Minibinder design against a TfoX/Sxy family protein

The site on this TfoX/Sxy family protein from Pseudomonadota mixes two kinds of chemistry. Aromatic rings and methionines lie among many arginines and lysines, so a binder has to cover nonpolar surface without stranding the neighbouring charges away from water. All structures and binding effects described here, however plausible, are computed predictions rather than measurements.

Target sequence: MANSLAGEVAYTLRGLGDVEVRRFFAGSSLRLGGVQFAFVMKGVLYLRVNDLTRGKFEDAGCKPFSYAGGDRKMTVASYYEAPADVMEDPSMLRRWVRDAHRAAIQAKSAGRRGWQRRAKRT

Starting binder: DERESLFYSLLDIFADYLDAVREIRRLRRGGETEEDEEEIAELRRRLRRLRREARRLIKYVTDDELEDLVDIFEGGEFEVEEQ

In silico complex, binder last:
Amino acid sequence: MANSLAGEVAYTLRGLGDVEVRRFFAGSSLRLGGVQFAFVMKGVLYLRVNDLTRGKFEDAGCKPFSYAGGDRKMTVASYYEAPADVMEDPSMLRRWVRDAHRAAIQAKSAGRRGWQRRAKRT
Amino acid sequence: DERESLFYSLLDIFADYLDAVREIRRLRRGGETEEDEEEIAELRRRLRRLRREARRLIKYVTDDELEDLVDIFEGGEFEVEEQ
Repeated sequence: MANSLAGEVAYTLRGLGDVEVRRFFAGSSLRLGGVQFAFVMKGVLYLRVNDLTRGKFEDAGCKPFSYAGGDRKMTVASYYEAPADVMEDPSMLRRWVRDAHRAAIQAKSAGRRGWQRRAKRT
Repeated sequence: DERESLFYSLLDIFADYLDAVREIRRLRRGGETEEDEEEIAELRRRLRRLRREARRLIKYVTDDELEDLVDIFEGGEFEVEEQ
């Protein structure tokens, strides 16, 4: 844990509350107060977004998590790369994590049944 | 990496499953023509195959990993582009 990106992020976030790191396939998942707000995959931290916060990630040039699924590109639009300058500034990281945590809480509170309701496909 | 491939396989299965469920719901709202009923039956067969595949792969997934994977799809959005 001590030398992993997820572990370093969790240490930076100690002041926010109960931060937990879990193994998550080839990476790690991060929870705050029992609510997943991020995951790390291939050395990159991805933060939960919603319609209110997505713009600031895009303005920073960040991309959503994506992977190649056979002969298709698959994109998970609810999680975006954390910007490099945010990763380097603990105060900024804490603020952006609070936004991600709020987005995750709102997703749970909305009682979603899947993504059909958000289908502004692009 | 075997764990990475497992992750992507499950993401694909979950995404395809949800797309099929969505299409069945759309067709049932649309008046249920004979053509629609045949398409719904085909989609239901696909859901059964996807469920079997998921069950096979989930035995290599911890309870914590499964919980976190499902959270990704709760309120999530998937976009598909052909390469």

The binder has 83 residues, forming three helices and a final strand. Helices 1 and 3 face the target, and the strand pairs with the target strand containing K73 and T75. Residues belong to the binder unless identified as the target's.

The first variant, E4->D, R22->I, E65->D and E67->P, makes for a much worse predicted binder, with no reliable placement on the target. In the parent sequence, E4 pairs with target K42, E65 hydrogen-bonds to the backbone of target F25, and E67 pairs with target R22 and R31. The shorter aspartates may fail to reach, and proline may distort helix 3.

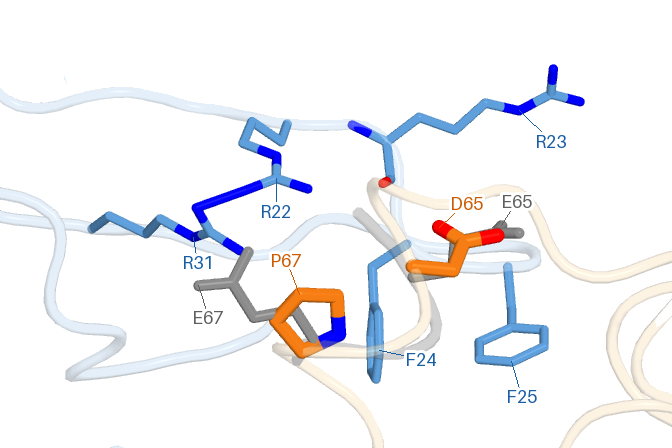
E65->D and E67->P near target R22, F25 and R31, with old side chains gray, new ones orange and target residues blue. Dashes in these pictures mark polar contacts in a single prediction; the text counts only contacts that most of the models share.

Swapping in Y8->L, A15->R, D16->P and E82->K is expected to leave a weaker binder. L8 still meets target Y67, and R15 gains a hydrogen bond to the backbone of target T75, but the salt bridge from D16 to target R72 disappears and the binder shifts. A proline inside helix 1 is a plausible cause.

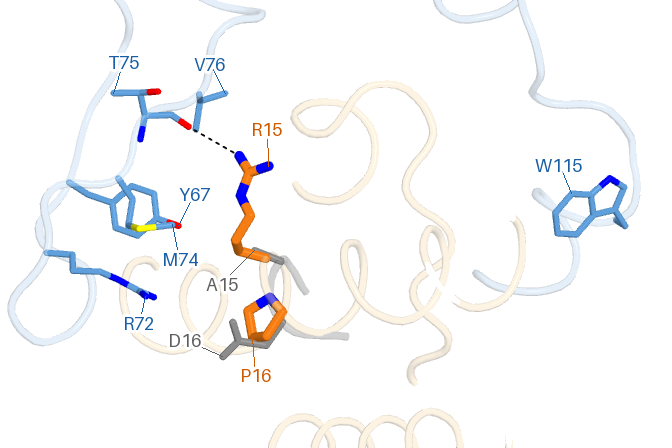
A15->R and D16->P near target R72, M74 and T75.

The variant with D1->S, R25->D, R29->D and V80->I is predicted to bind better than the parent sequence. On the strand, I80 offers a larger nonpolar side chain to the same target residues, R72 and M74. Positions 25 and 29 in helix 1 make no lasting contact before or after, though replacing arginines with acids may suit this positively charged site from a distance. All four changes carry forward.

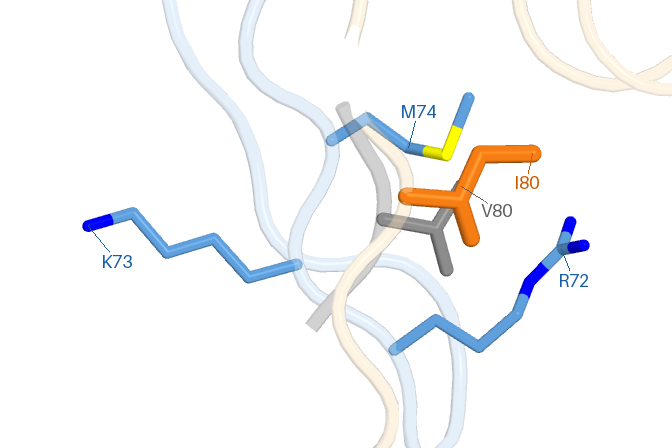
V80->I beside target R72, K73 and M74.

With Y8->F, L11->E, E65->Q and L69->M, the binder is predicted to be far poorer than its parent, and its position is uncertain. L11 had rested against target F65 and Y67, where burying a carboxylate would probably be costly. The changes at 65 and 69 also alter the surface facing target F24 and F25, so the blame cannot be assigned.

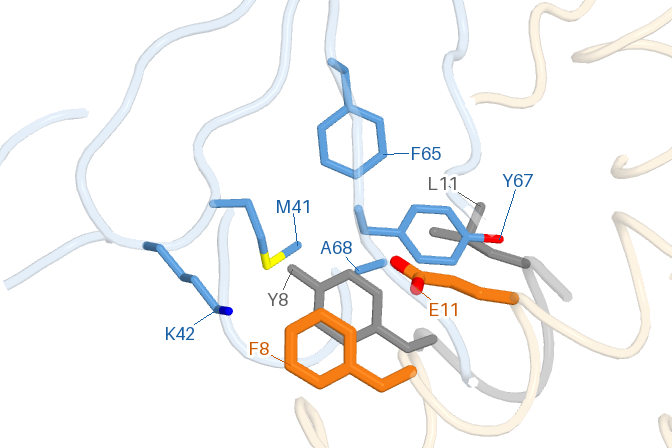
Y8->F and L11->E, overlaid on the parent's pose, near target K42, F65 and Y67.

When it comes to R55->K, L66->M, L69->N and E79->A, modelled binding gets much worse, and no dependable complex emerges. In the parent, L69 in helix 3 covers target F24 and F25, rings that a small polar amide should suit poorly. E79 pairs with target T75 through its backbone, which alanine could in principle still do.

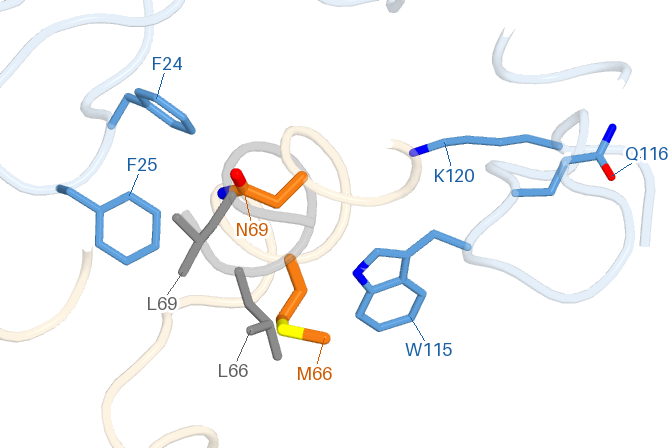
L69->N and L66->M with target F24, F25 and Q116.

Predicted binding after L11->V, R55->K, E67->Q and F78->R is worse than that of the parent sequence. The shorter V11 keeps target Y67 but loses target F65, and neutral Q67 gives up the salt bridge to target R31. R78 finds a hydrogen bond to target Y67, which apparently does not compensate.

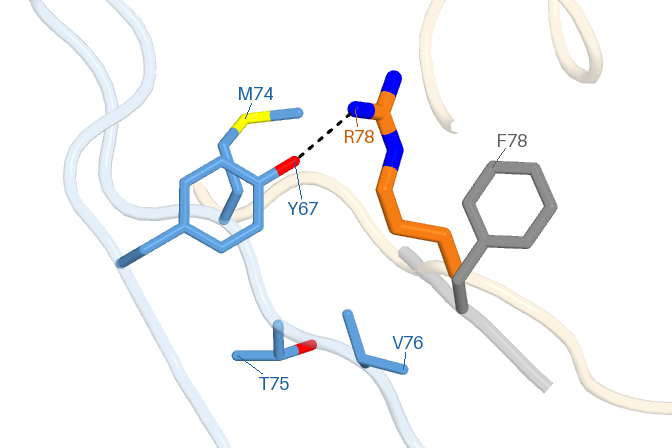
F78->R near target Y67, M74 and V76.

Against the target, F7->Y, E65->S, D68->L and I72->A make for a far worse binder in the prediction, with no settled pose. F7 had sat among target F24, F25, M41 and F65, I72 against target F24, F39 and V76, and D68 had bonded to target S29 and R31. Nonpolar fit and polar pairing probably suffer together.

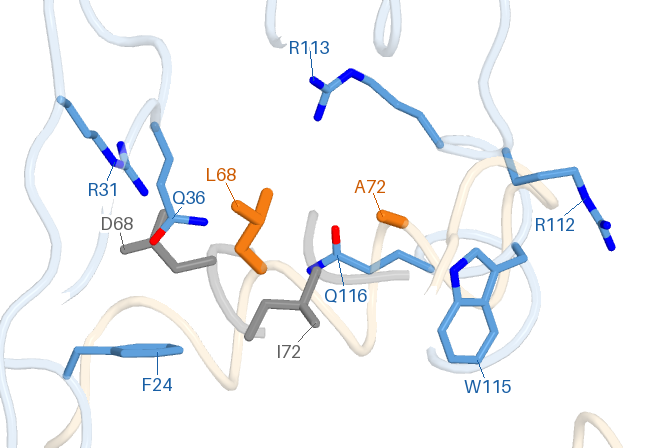
D68->L and I72->A, overlaid on the parent's pose, with target F24, R31 and Q36.

Introducing R3->Q, D64->P, E79->D and E81->K is expected to weaken binding greatly, and the binder cannot be placed with confidence. Proline removes the acid that paired with target R22 and may strain helix 3. On the strand, aspartate is a poor strand former, and lysine brings positive charge opposite target K73. Any of these could contribute.

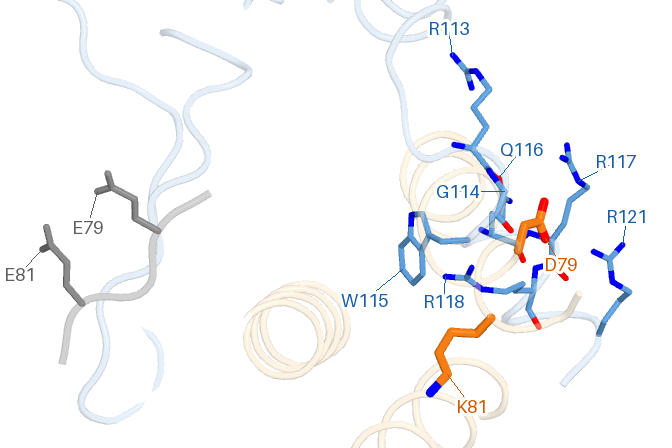
E79->D and E81->K, overlaid on the parent's pose, with target W115, R117 and R118.

The Y8->R, L66->M, L69->V and F78->L variant is judged much worse than the parent in computed binding. R8 still lies against target Y67 but puts a positive charge next to target K42, while V69 reaches target F24 and no longer F25. Repulsion and thinner coverage of the rings are reasonable suspects.

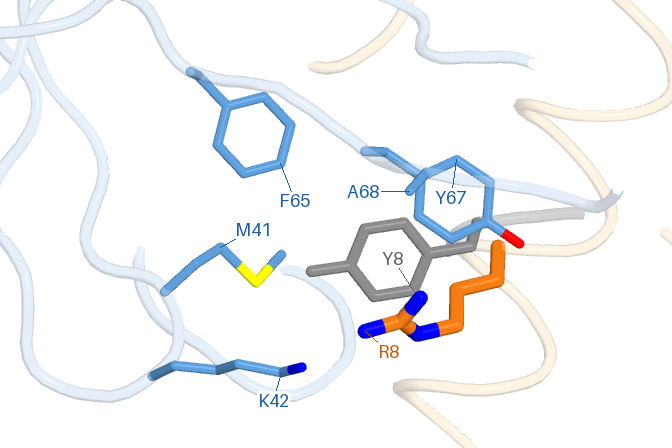
Y8->R near target K42 and Y67.

Putting L6->F, E74->Y, E79->N and E81->W in the binder gives a far poorer predicted partner. F6 stays on target F25, but the pose moves, and positions 74, 79 and 81 lose their backbone hydrogen bonds to target R48, T75 and K73, respectively. This suggests that even backbone pairing depends on the side chains a segment carries.

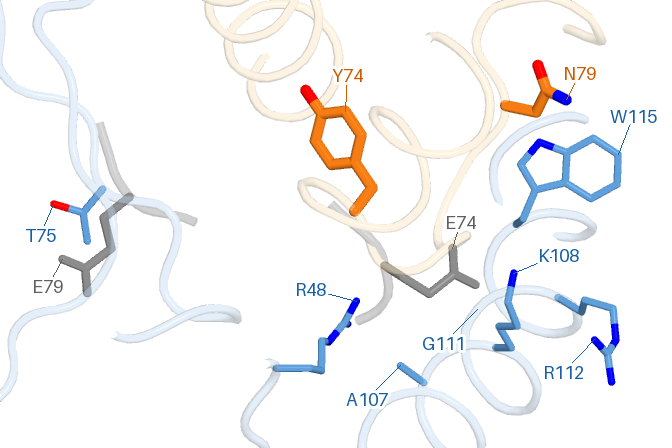
E74->Y and E79->N with target R48, T75 and K108.

With R3->M, D12->E, A15->V and R28->Y, all in helix 1, modelled binding gets better. M3 keeps the contact with target F25 and A26 while removing a positive charge near target R23. E12 retains the salt bridge to target R72, gives up hydrogen bonds to target Y67, and joins V15 against target M74. Y28 lies on target R121, which D25 and D29 now engage too, and V21 meets target R118 and T122. Less repulsion and a longer contact surface may both help. All four changes enter the parent sequence.

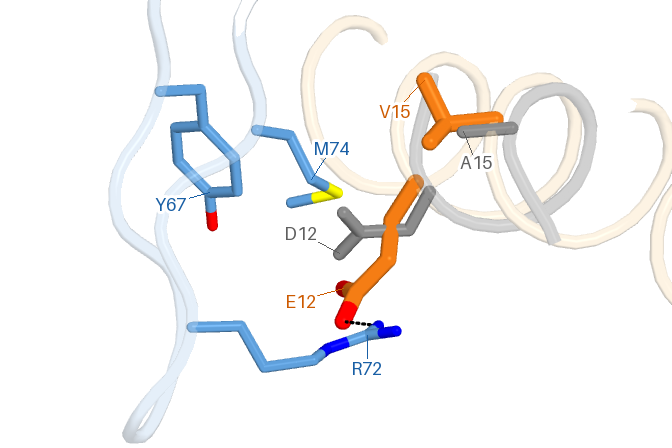
D12->E and A15->V near target Y67, R72 and M74.

Swapping in L6->K, E65->I, I72->L and E74->Q leaves a binder predicted to be much weaker, without a trustworthy pose. Lysine puts a charge where L6 covered target F25, and isoleucine cannot replace the bonds from E65 to target R23 and the target F25 backbone. Leucine may also fit differently from I72 among target F24, F39 and Y79.

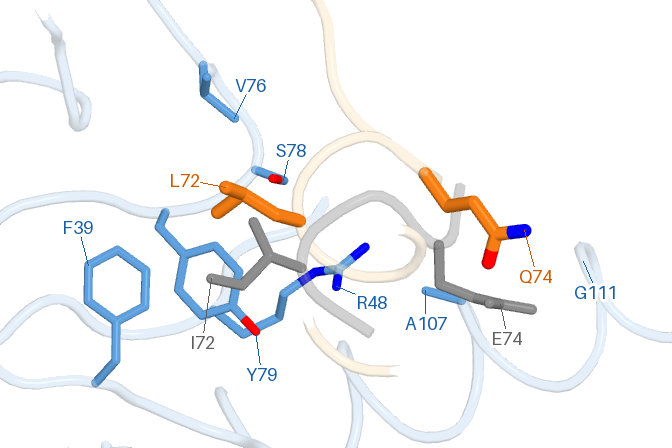
I72->L and E74->Q near target F39, R48 and Y79.

Compared with the parent sequence, the E12->Y, V61->E, E74->R and E81->Q variant has far worse computed binding. Y12 gains packing and hydrogen bonds but forfeits the salt bridge to target R72, and L11 leaves target F65 and Y67. The backbone bonds at 74 and 81 survive. An acid against target F25 at position 61 and an arginine beside target K108 at position 74 both look unfavorable.

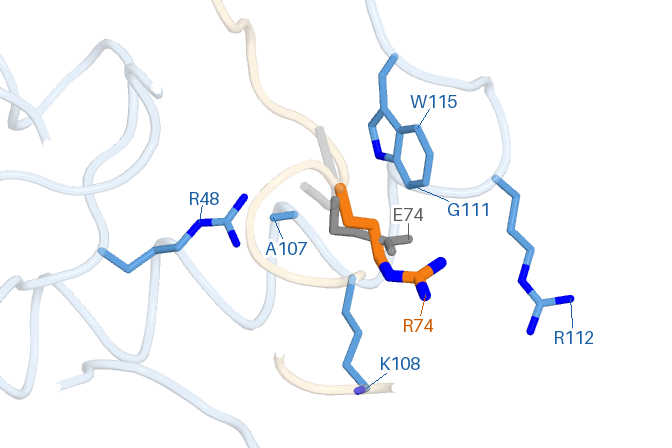
E74->R near target R48, K108 and G111.

E4->Q, D16->Q, F78->M and E82->Y together yield a poorer predicted binder than the parent. The glutamines remain near target K42 and R72 but cannot form the salt bridges that the acids made. Since Y82 adds contact with target R72 and position 78 stays marginal, the lost charges in helix 1 are the likeliest explanation.

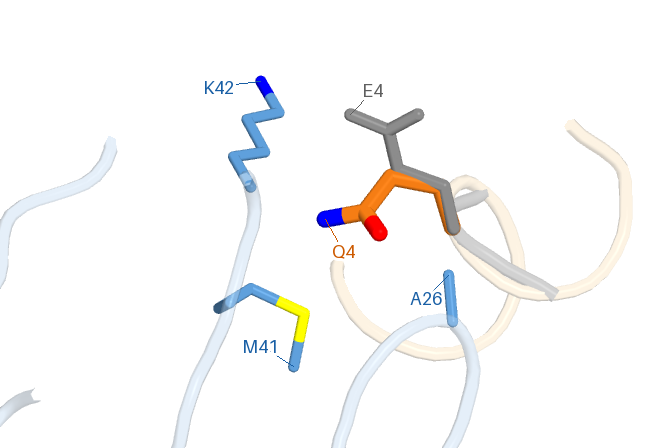
E4->Q beside target A26, M41 and K42.

As for F7->Y, Y8->K, F78->V and E82->G, expected binding gets much worse. Y7 loses target F24, perhaps because its hydroxyl is awkward in that nonpolar cluster. K8 keeps target Y67 but loses contact with the like-charged target K42, and L11 slips off target F65.

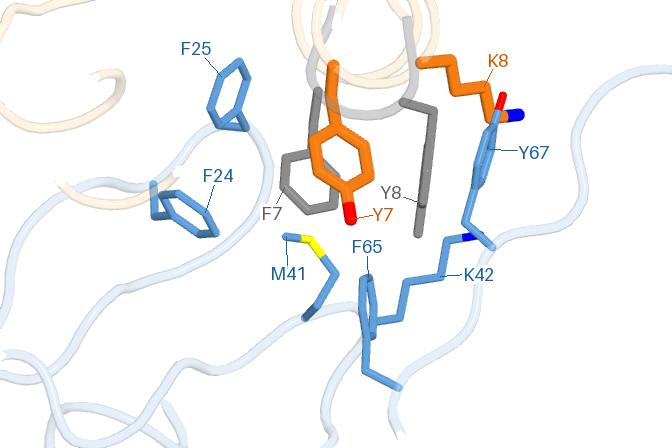
F7->Y and Y8->K among target F24, F25, K42, F65 and Y67.

Computed binding after F73->Y, F78->L, E79->N and E81->G falls far below that of the parent sequence. Y73, in helix 3, loses target V76, and the strand no longer pairs with target T75 and K73. Asparagine and glycine both favor strands only weakly, which may explain the separation.

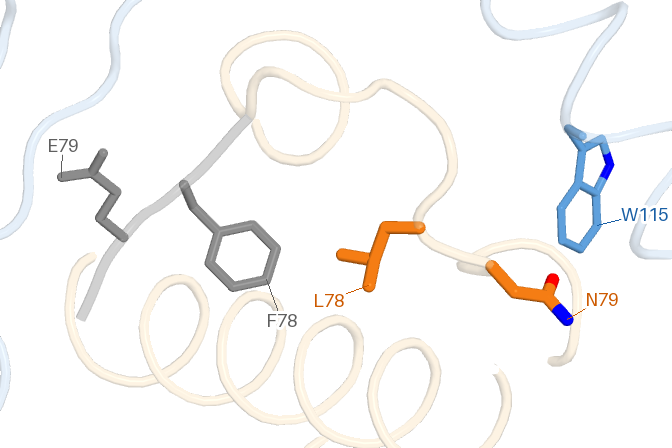
E79->N and F78->L with target W115, the parent overlaid on the variant's pose.

Y8->E, V61->L, D64->Y and F73->M make for a much worse modelled binder. E8 keeps target Y67 but forms no salt bridge with target K42, despite the opposite charges. M73 lets go of target V76, L11 of target F65, and V21 of target R118 and T122. L61 and Y64 retain their neighbours, so the cost may lie in this scattered loss of packing.

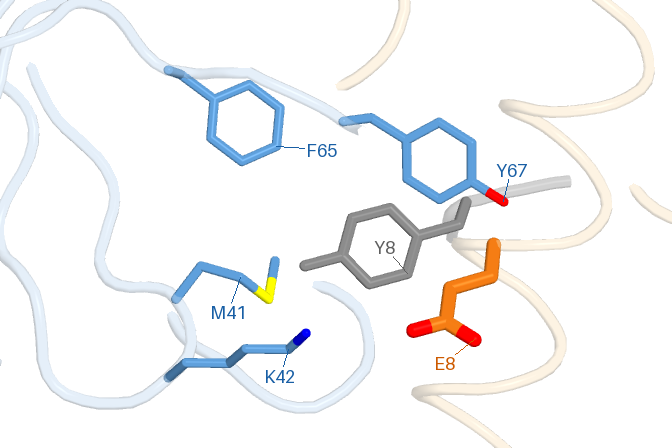
Y8->E near target K42, F65 and Y67.

Substituting E67->Y, L69->Q, E77->D and E79->H is expected to leave a far weaker binder, with no well-defined complex. Tyrosine removes the charge that paired with target R22 and R31, and glutamine makes the position facing target F24 and F25 polar. D77 may also be too short to reach target R54 as E77 did.

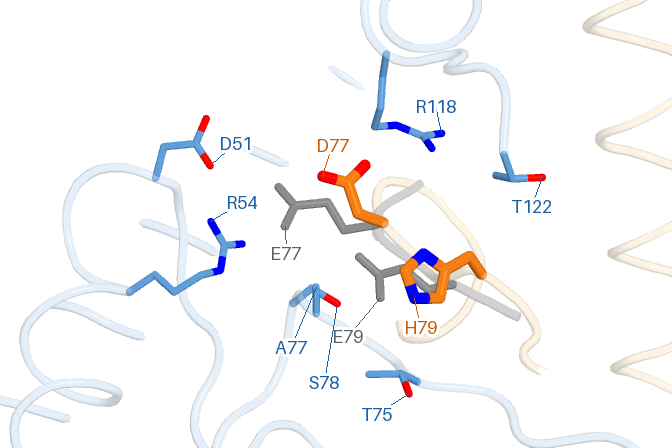
E77->D and E79->H with target D51, R54, T75 and A77.

The F7->L, R44->K, E67->D and E74->Y variant is predicted to bind worse than the parent sequence. L7 keeps target F25 and M41 but loses target F24 and F65. D67 loses the salt bridges to target R22 and R31, and K44 in helix 2 loses a hydrogen bond to the target R121 backbone. Y74 preserves its backbone bond to target R48, so the shortened side chains seem the likelier cause.

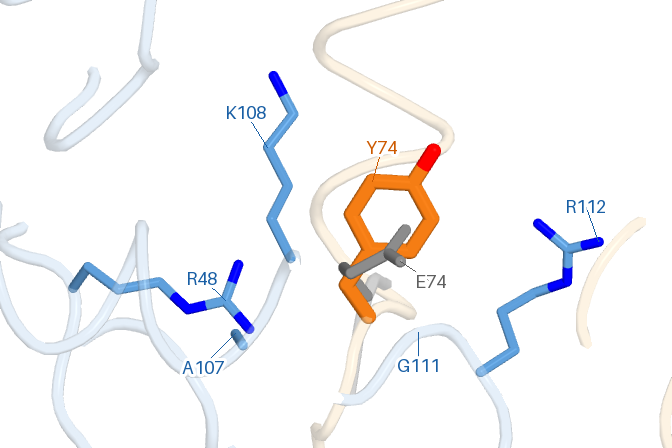
E74->Y near target R48, A107 and K108.

The best design combines D1->S, R25->D, R29->D and V80->I with R3->M, D12->E, A15->V and R28->Y, and is predicted to bind far better than the start.

Final sequence: SEMESLFYSLLEIFVDYLDAVREIDRLYDGGETEEDEEEIAELRRRLRRLRREARRLIKYVTDDELEDLVDIFEGGEFEIEEQ

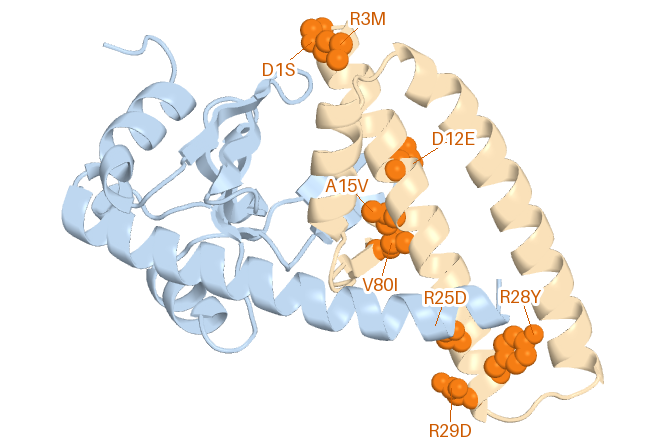
The final complex, with the target pale blue, the binder pale orange and side chains that differ from the start as orange spheres.

Every variant changes several positions, so preferences at individual residues are inferences. The predictions favor a close-fitting nonpolar center, with F7, L69 and I72 around target F24, and M3, L6, L10 and V61 around target F25. Beside it, Y8 and L11 cover target Y67, while V15 and I80 meet target M74.

Around that center, they favor acids long enough to reach the target's positive charges: E4 for target K42, E12 and D16 for target R72, E65 for target R23, and E67 and D68 for target R22 and R31. D25, Y28 and D29 extend the interface to target R121. The strand fares best with E79 and E81 retained and its backbone paired to target T75 and K73.

The changes to avoid, by these predictions, are prolines in the contacting helices, smaller or more polar residues in the nonpolar center, loss of the paired acids, new positive charges beside target lysines, and poor strand formers at positions 79 and 81.